# Mutating a minibinder against a Streptomyces RNase A-like protein

The target is an RNase A-like domain-containing protein from Streptomyces, possibly one domain of it.

Target sequence: MVPGQRGRPPAEPSRARQPTVRERSAAYTDPETAEWATRQVLAGHEQVIRRWLARTGRGRLAVEAAWPSRDTPVGHVRIAGEARAVRAARVVLRRDSAQPRGFAVHASFPVRL

Starting binder: MIKLGMKIEKMKIDGKPRLRAFMYDPDGEIVFVFLIFHPNVSEETLIKRAEKQKKENEEEYNEFLLEEE

The two are predicted to dock like this:
Amino acid sequence: MVPGQRGRPPAEPSRARQPTVRERSAAYTDPETAEWATRQVLAGHEQVIRRWLARTGRGRLAVEAAWPSRDTPVGHVRIAGEARAVRAARVVLRRDSAQPRGFAVHASFPVRL
Amino acid sequence: MIKLGMKIEKMKIDGKPRLRAFMYDPDGEIVFVFLIFHPNVSEETLIKRAEKQKKENEEEYNEFLLEEE
């Protein structure tokens, strides 16, 4: 998953799936920050992700975390036409048995949390 | 419009209170998990923030269904 970009579509055939409004309205400061935020969100929910993977299901899992004491924001979101600096991120996961860890990152983007 | 449930788990990280909220669909599948922490706010304020976040995530979840397979 390329952080800060419009989201990656599901497997629908005719066109690449469009990112959600939240994804289209958000951008990480830079790729290094996107990578850091993604790792932190995943690390902070490791046990929850394992429990989710143990279940059979088709749904995606969105995991979110914030760093309110971080010196710099991780990115910006557009809310009602205004760009706002934020210190939180959402990572959307899908189950993917082809991956060693059992999931793939479907999307990662900053959020206001 | 799909309604989501929410369960809040209280925790402490580095001695500070944090809440982890789990949101689930009508079939019981967890669809969102968020960790809410803010220095210098009460647990009651964190719970109120979680309820606001639940409403926003619920709205977005329904938008995702319209935009995703």

All structures and outcomes here come from computed predictions of the interface, not from measurements of affinity.

## The third strand and neighboring contacts

The first variant carries V33R, in the binder's third strand. V33 rests against target H45 and V48, while its backbone hydrogen-bonds to target A62 and E64. The variant ranks far lower than the starting design, which remains the template, the best design so far and the base for each new variant.

R33 keeps those contacts and adds a hydrogen bond to H45, but the binder shifts, and its E60 loses a salt bridge to target R22. A long, charged side chain probably fits poorly against this compact, largely nonpolar patch.

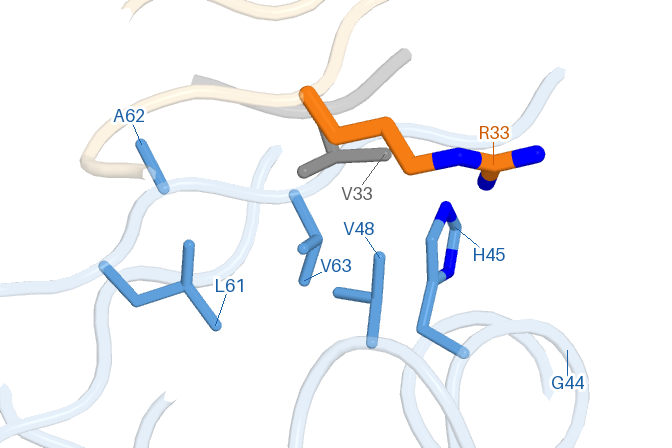
V33R near target H45, V48 and A62, with the old side chain gray, the new one orange and target residues blue. Dashes in these pictures mark polar contacts in a single prediction; the discussion ignores those that don't recur across predictions.

V33I/P39V enlarges the same valine and replaces a loop proline that touches target P68. The pair is predicted to be highly damaging. No reliable binding mode emerges, so there are no new contacts to interpret, and either mutation could be responsible.

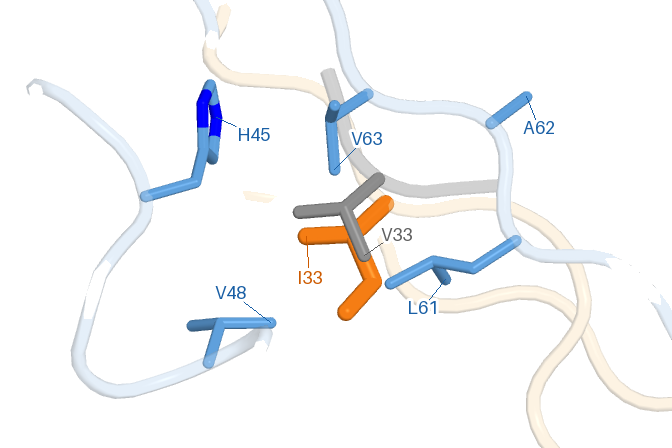
V33I beside target H45, V48 and V63.

L35G/F64L alters the third strand, where L35 makes a backbone hydrogen bond with target E64, and the helix, where F64 lies against target T20. This variant is predicted to bind worse. L64 still reaches T20, but G35 only grazes E64. Flexible glycine may loosen the strand pairing, although the smaller side chain at 64 could also contribute.

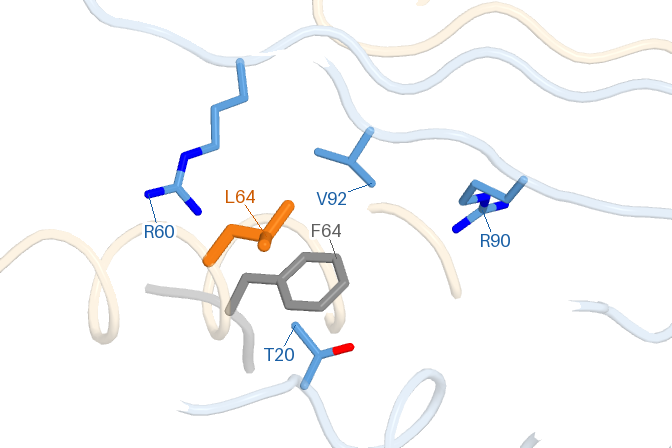
F64L with target T20, R60, R90 and V92.

Binder V31 hydrogen-bonds through its backbone to target A62. Mutating it, in V31W, has a strongly negative predicted effect. The tryptophan meets target G59, the binder moves, and the backbone bonds from binder 31 to A62 and from binder V33 to E64 both disappear. The bulky ring seems to pull the paired strands out of alignment.

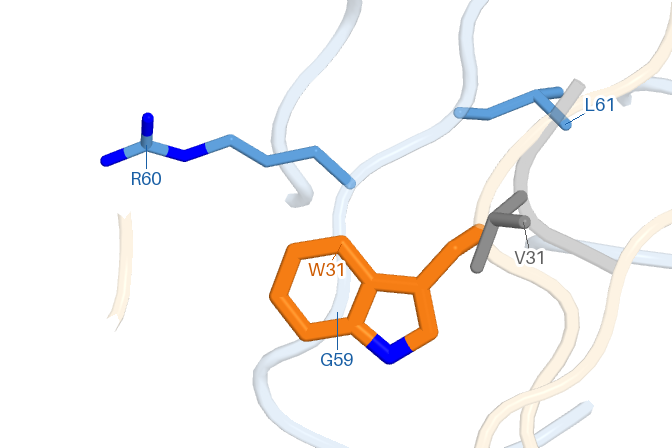
V31W next to target G59, R60 and L61.

## The face around target A62 and R90

P39F/E68W replaces the proline that touches target P68 and a helix glutamate that contacts target R17 and forms a salt bridge with R60. The combination is predicted to be neutral, and the template stays as it is. F39 finds no lasting partner, while W68 leans on target A62 and makes a backbone hydrogen bond with R60. Gains and losses may simply cancel.

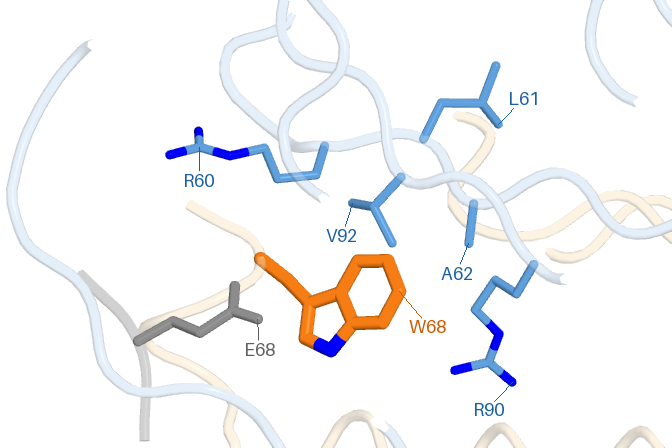
E68W near target R60 and A62, with the old binder superimposed on the new pose.

F32Y adds a hydroxyl to a third-strand ring that sits on target A62. The variant ranks higher and becomes the template.

Y32 touches target R90 as well as A62. The binder also shifts: its V33 gains contact with target V63 and its D27 backbone bonds to R55, while its R20 and F22 let go of target G44 and V48. Tyrosine plausibly suits this spot because its ring can cover the alanine while its polar tip sits comfortably near an arginine, though no hydrogen bond from Y32 is seen.

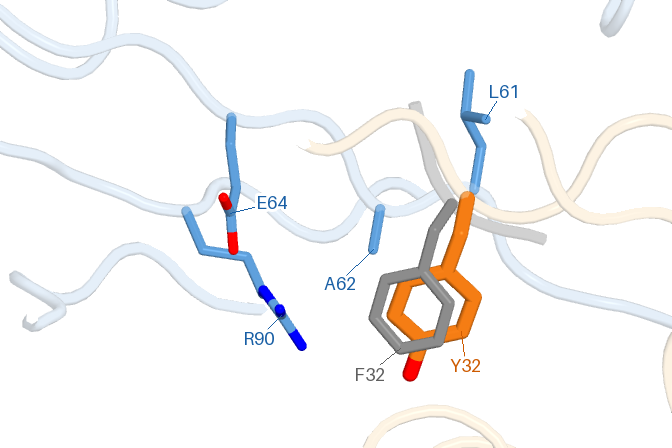
F32Y among target A62, E64 and R90.

In this template, N57 on the binder's helix hydrogen-bonds to target R22 and R90. N57W is predicted to bind much worse. The tryptophan settles against target E64 and makes neither bond, and binder V33 loses V63. Asparagine's small amide can accept hydrogen bonds from arginines, a role the large indole is unlikely to fill.

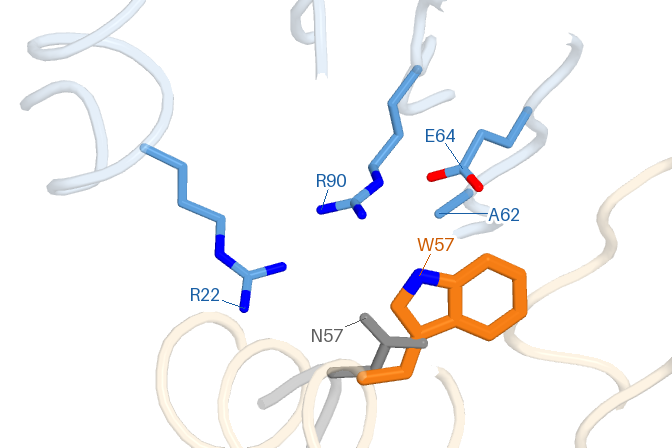
N57W with target R22, E64 and R90.

F34Y/L65E changes a strand phenylalanine lying against target E64 and a helix leucine that just brushes target R58 and G59. The predicted effect is strongly negative, and the binder cannot be placed with any certainty. A hydroxyl near E64 might be unwelcome, or the new charge might unsettle the helix, but this variant cannot tell them apart.

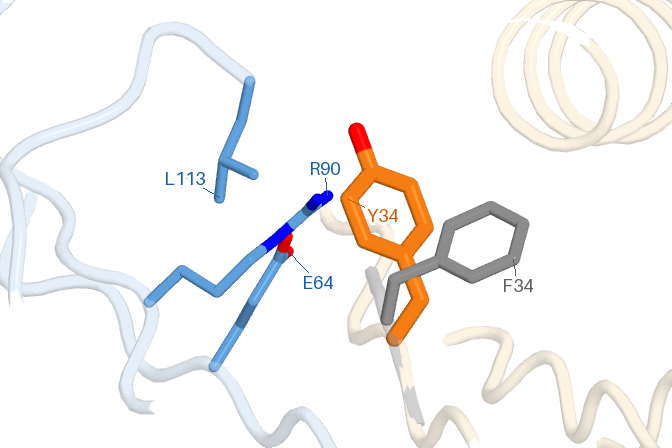
F34Y near target E64, R90 and L113.

L19Y/Y32F mutates a second-strand leucine with no persistent target contact and removes the hydroxyl from Y32, which touches target A62 and R90. It ranks far below the template.

Y19 stays out of the interface and F32 keeps both partners, although binder E67 loses a hydrogen bond to target H106. These contacts explain little of so large a drop. Undoing F32Y probably accounts for some, and L19Y may disturb the binder's own fold.

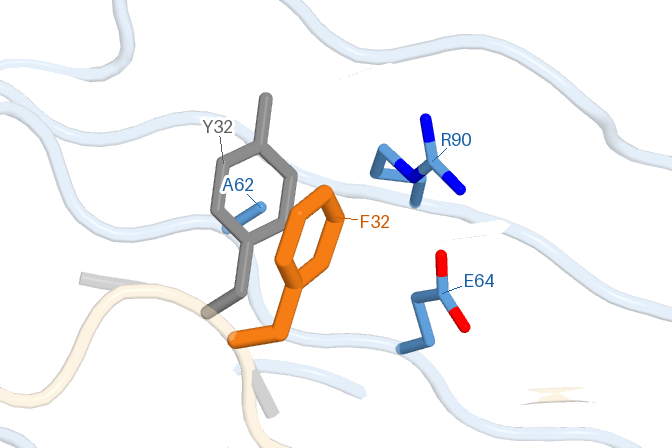
Y32F beside target A62, E64 and R90.

## Along the third strand and its surroundings

Binder E29, in the loop before the third strand, hydrogen-bonds to target W52, touches R55 and forms a salt bridge with R95. Binder L35 now rests on target A65. Changing both, in E29R/L35I, is predicted to be severely deleterious and yields no dependable model of the complex. An arginine placed among target arginines would be expected to repel them, but the differently branched side chain at 35 may share the blame.

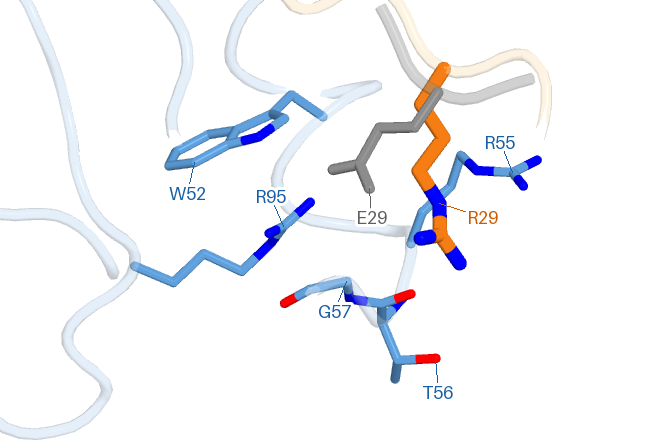
E29R near target W52, R55 and R95, with the variant superimposed on the earlier design's pose.

L35F/L66A puts a ring in place of the leucine on target A65 and shortens a helix leucine that has no regular target partner. This variant ranks lower. Neither new residue holds a contact with the target. Phenylalanine may be the wrong shape for the space beside A65, though an effect of L66A on the helix cannot be excluded.

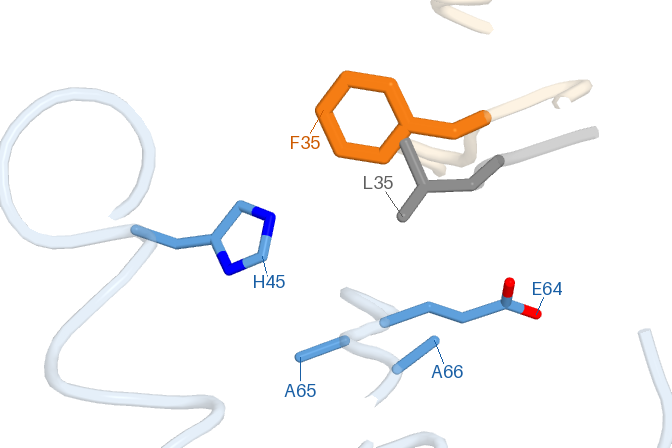
L35F with target H45, E64, A65 and A66.

E56D shortens a helix glutamate that forms a salt bridge with target R22. The mutation is predicted to be tolerated, ranking about level with the template, and is not kept here. D56 no longer reaches the target consistently. The bridge therefore appears to contribute little, as is common for ion pairs exposed to water.

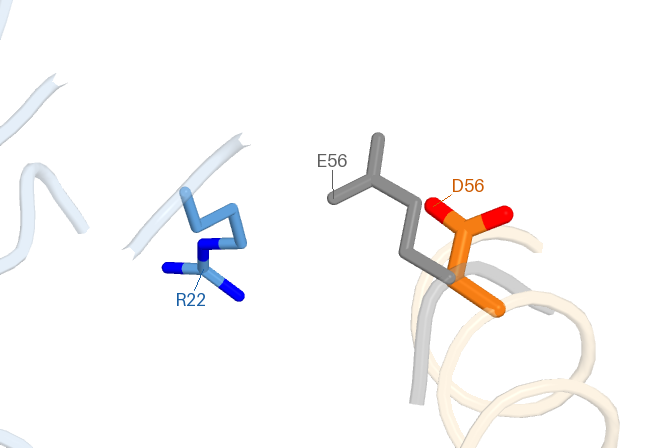
E56D and target R22.

V33G removes the side chain that nestles against target H45, V48 and V63. The variant is predicted to bind worse. Its backbone bonds to target A62 and E64 survive, but the side-chain packing is gone and the binder shifts. A new salt bridge from binder E9 to target R51 does not make up the difference. Together with V33R, this suggests that the patch needs filling, but by something compact and nonpolar.

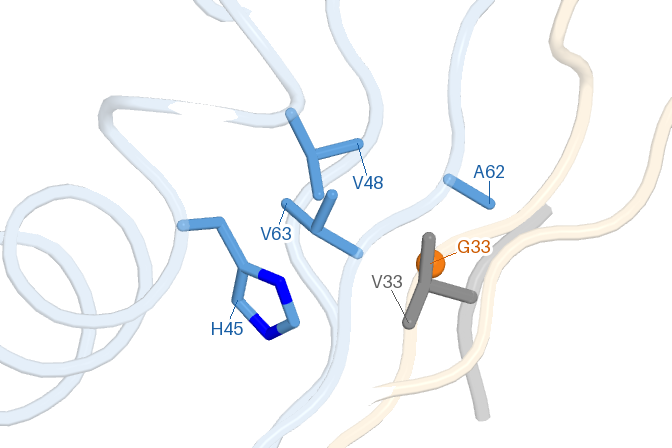
V33G beside target H45, V48 and V63.

F34S/L66Y swaps the ring lying on target E64 for serine and enlarges the helix leucine that makes no stable target contact. The pair is predicted to be deleterious. S34 only skims target E64 and R90, Y66 finds no partner, and binder N57 loses its bond to target R22. Lost packing at 34 is a likely cause, although the two mutations are not separated.

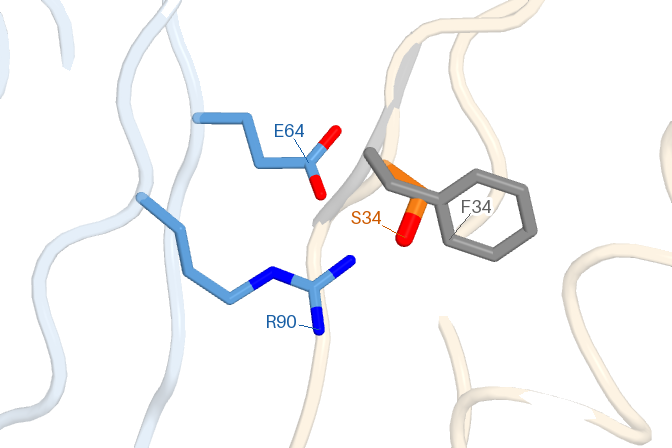
F34S near target E64 and R90.

L35M changes only the leucine resting on target A65, and the result ranks far lower. Methionine leaves A65 and makes only faint contact with target L113. Farther away, binder F64, E67 and E68 lose contacts with target V92, H106 and R60, respectively. Since both residues are hydrophobic and similar in size, leucine's particular shape probably matters, perhaps by steadying the whole binder on the target.

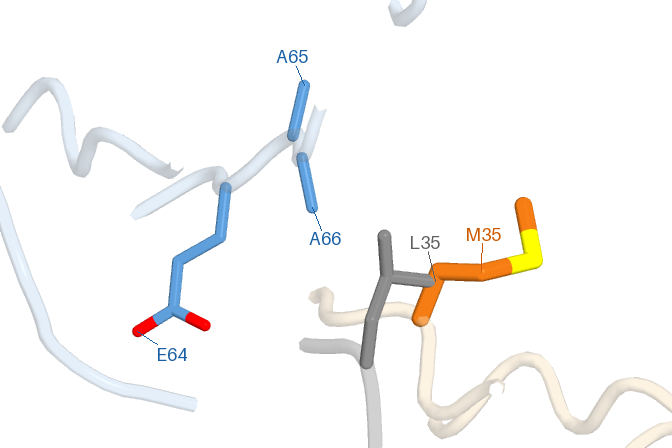
L35M with target E64, A65 and A66.

## The helix and the loops beside the third strand

E56D/F64W shortens the glutamate paired with target R22 and enlarges the helix ring that touches target T20, R60 and V92. The combination is predicted to be advantageous and becomes the new template.

D56 has only marginal contact with R22. W64 lies against R60 and V92 but gives up T20, and binder E67 and E68 lose a hydrogen bond to target H106 and packing against R60, respectively. Because E56D alone is neutral on the same template, F64W is the likely source of the gain. The broader indole may cover the valine and the arginine's long side chain more fully.

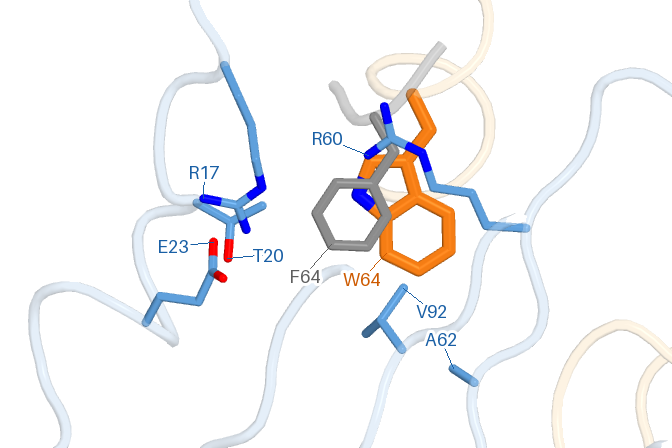
F64W among target T20, R60 and V92.

E29D/F37Y changes the loops at either end of the third strand, where E29 now leans on target R55 and F37 on target L113. Its predicted effect is negative. D29 adds a salt bridge to R55, but Y37 almost loses L113, and binder E69 loses its salt bridge with target R58. The weakened nonpolar contact may outweigh the new ion pair, though neither mutation is tested alone.

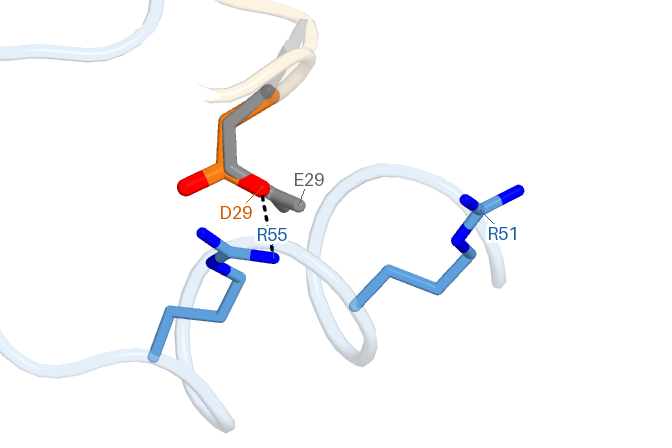
E29D near target R51 and R55.

## What the target asks of a binder

The best design carries F32Y/E56D/F64W. It ranks far higher than the starting binder, and its interface is predicted with confidence.

Final binder: MIKLGMKIEKMKIDGKPRLRAFMYDPDGEIVYVFLIFHPNVSEETLIKRAEKQKKDNEEEYNEWLLEEE

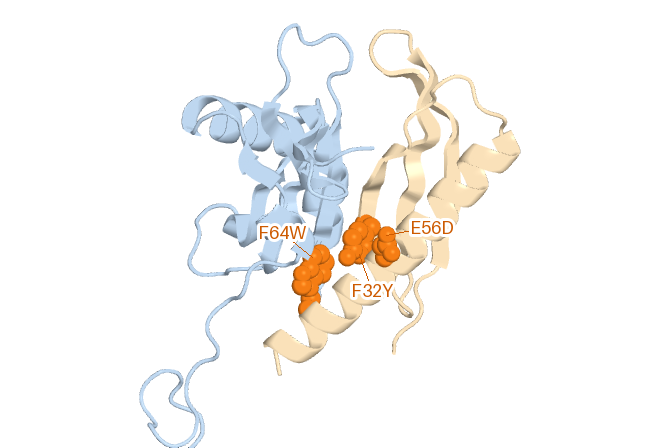
The final complex, with the target pale blue, the binder pale orange and side chains that differ from the start as orange spheres.

The predictions favor a binder whose third strand pairs with the target strand at A62 to E64, through backbone hydrogen bonds from binder V31, V33 and L35. Its side chains need a close fit: valine at 31, a compact nonpolar residue at 33 against target H45 and V63, and leucine at 35 against A65, A66 and L113. Tyrosine is preferred at 32, between target A62 and R90. Phenylalanines at 34 and 37, on target E64 and L113, seem worth keeping, although they are changed only in double mutants.

On the helix, the predictions favor tryptophan at 64 over target R60 and V92, and a small hydrogen-bond acceptor at 57 facing R90. Acidic binder residues complement the target's arginines, with E60 at R90, E67 and E68 at R60, and E69 at R58. Not every such pair is needed, and position 56 accepts either glutamate or aspartate.

The changes to avoid are tryptophan at 31 or 57, arginine or glycine at 33, methionine at 35 and, less certainly, a positive charge at 29. Above all, the predictions favor keeping the strand pairing and the packing around it, since an extra hydrogen bond or salt bridge does not rescue the variants that disturb them.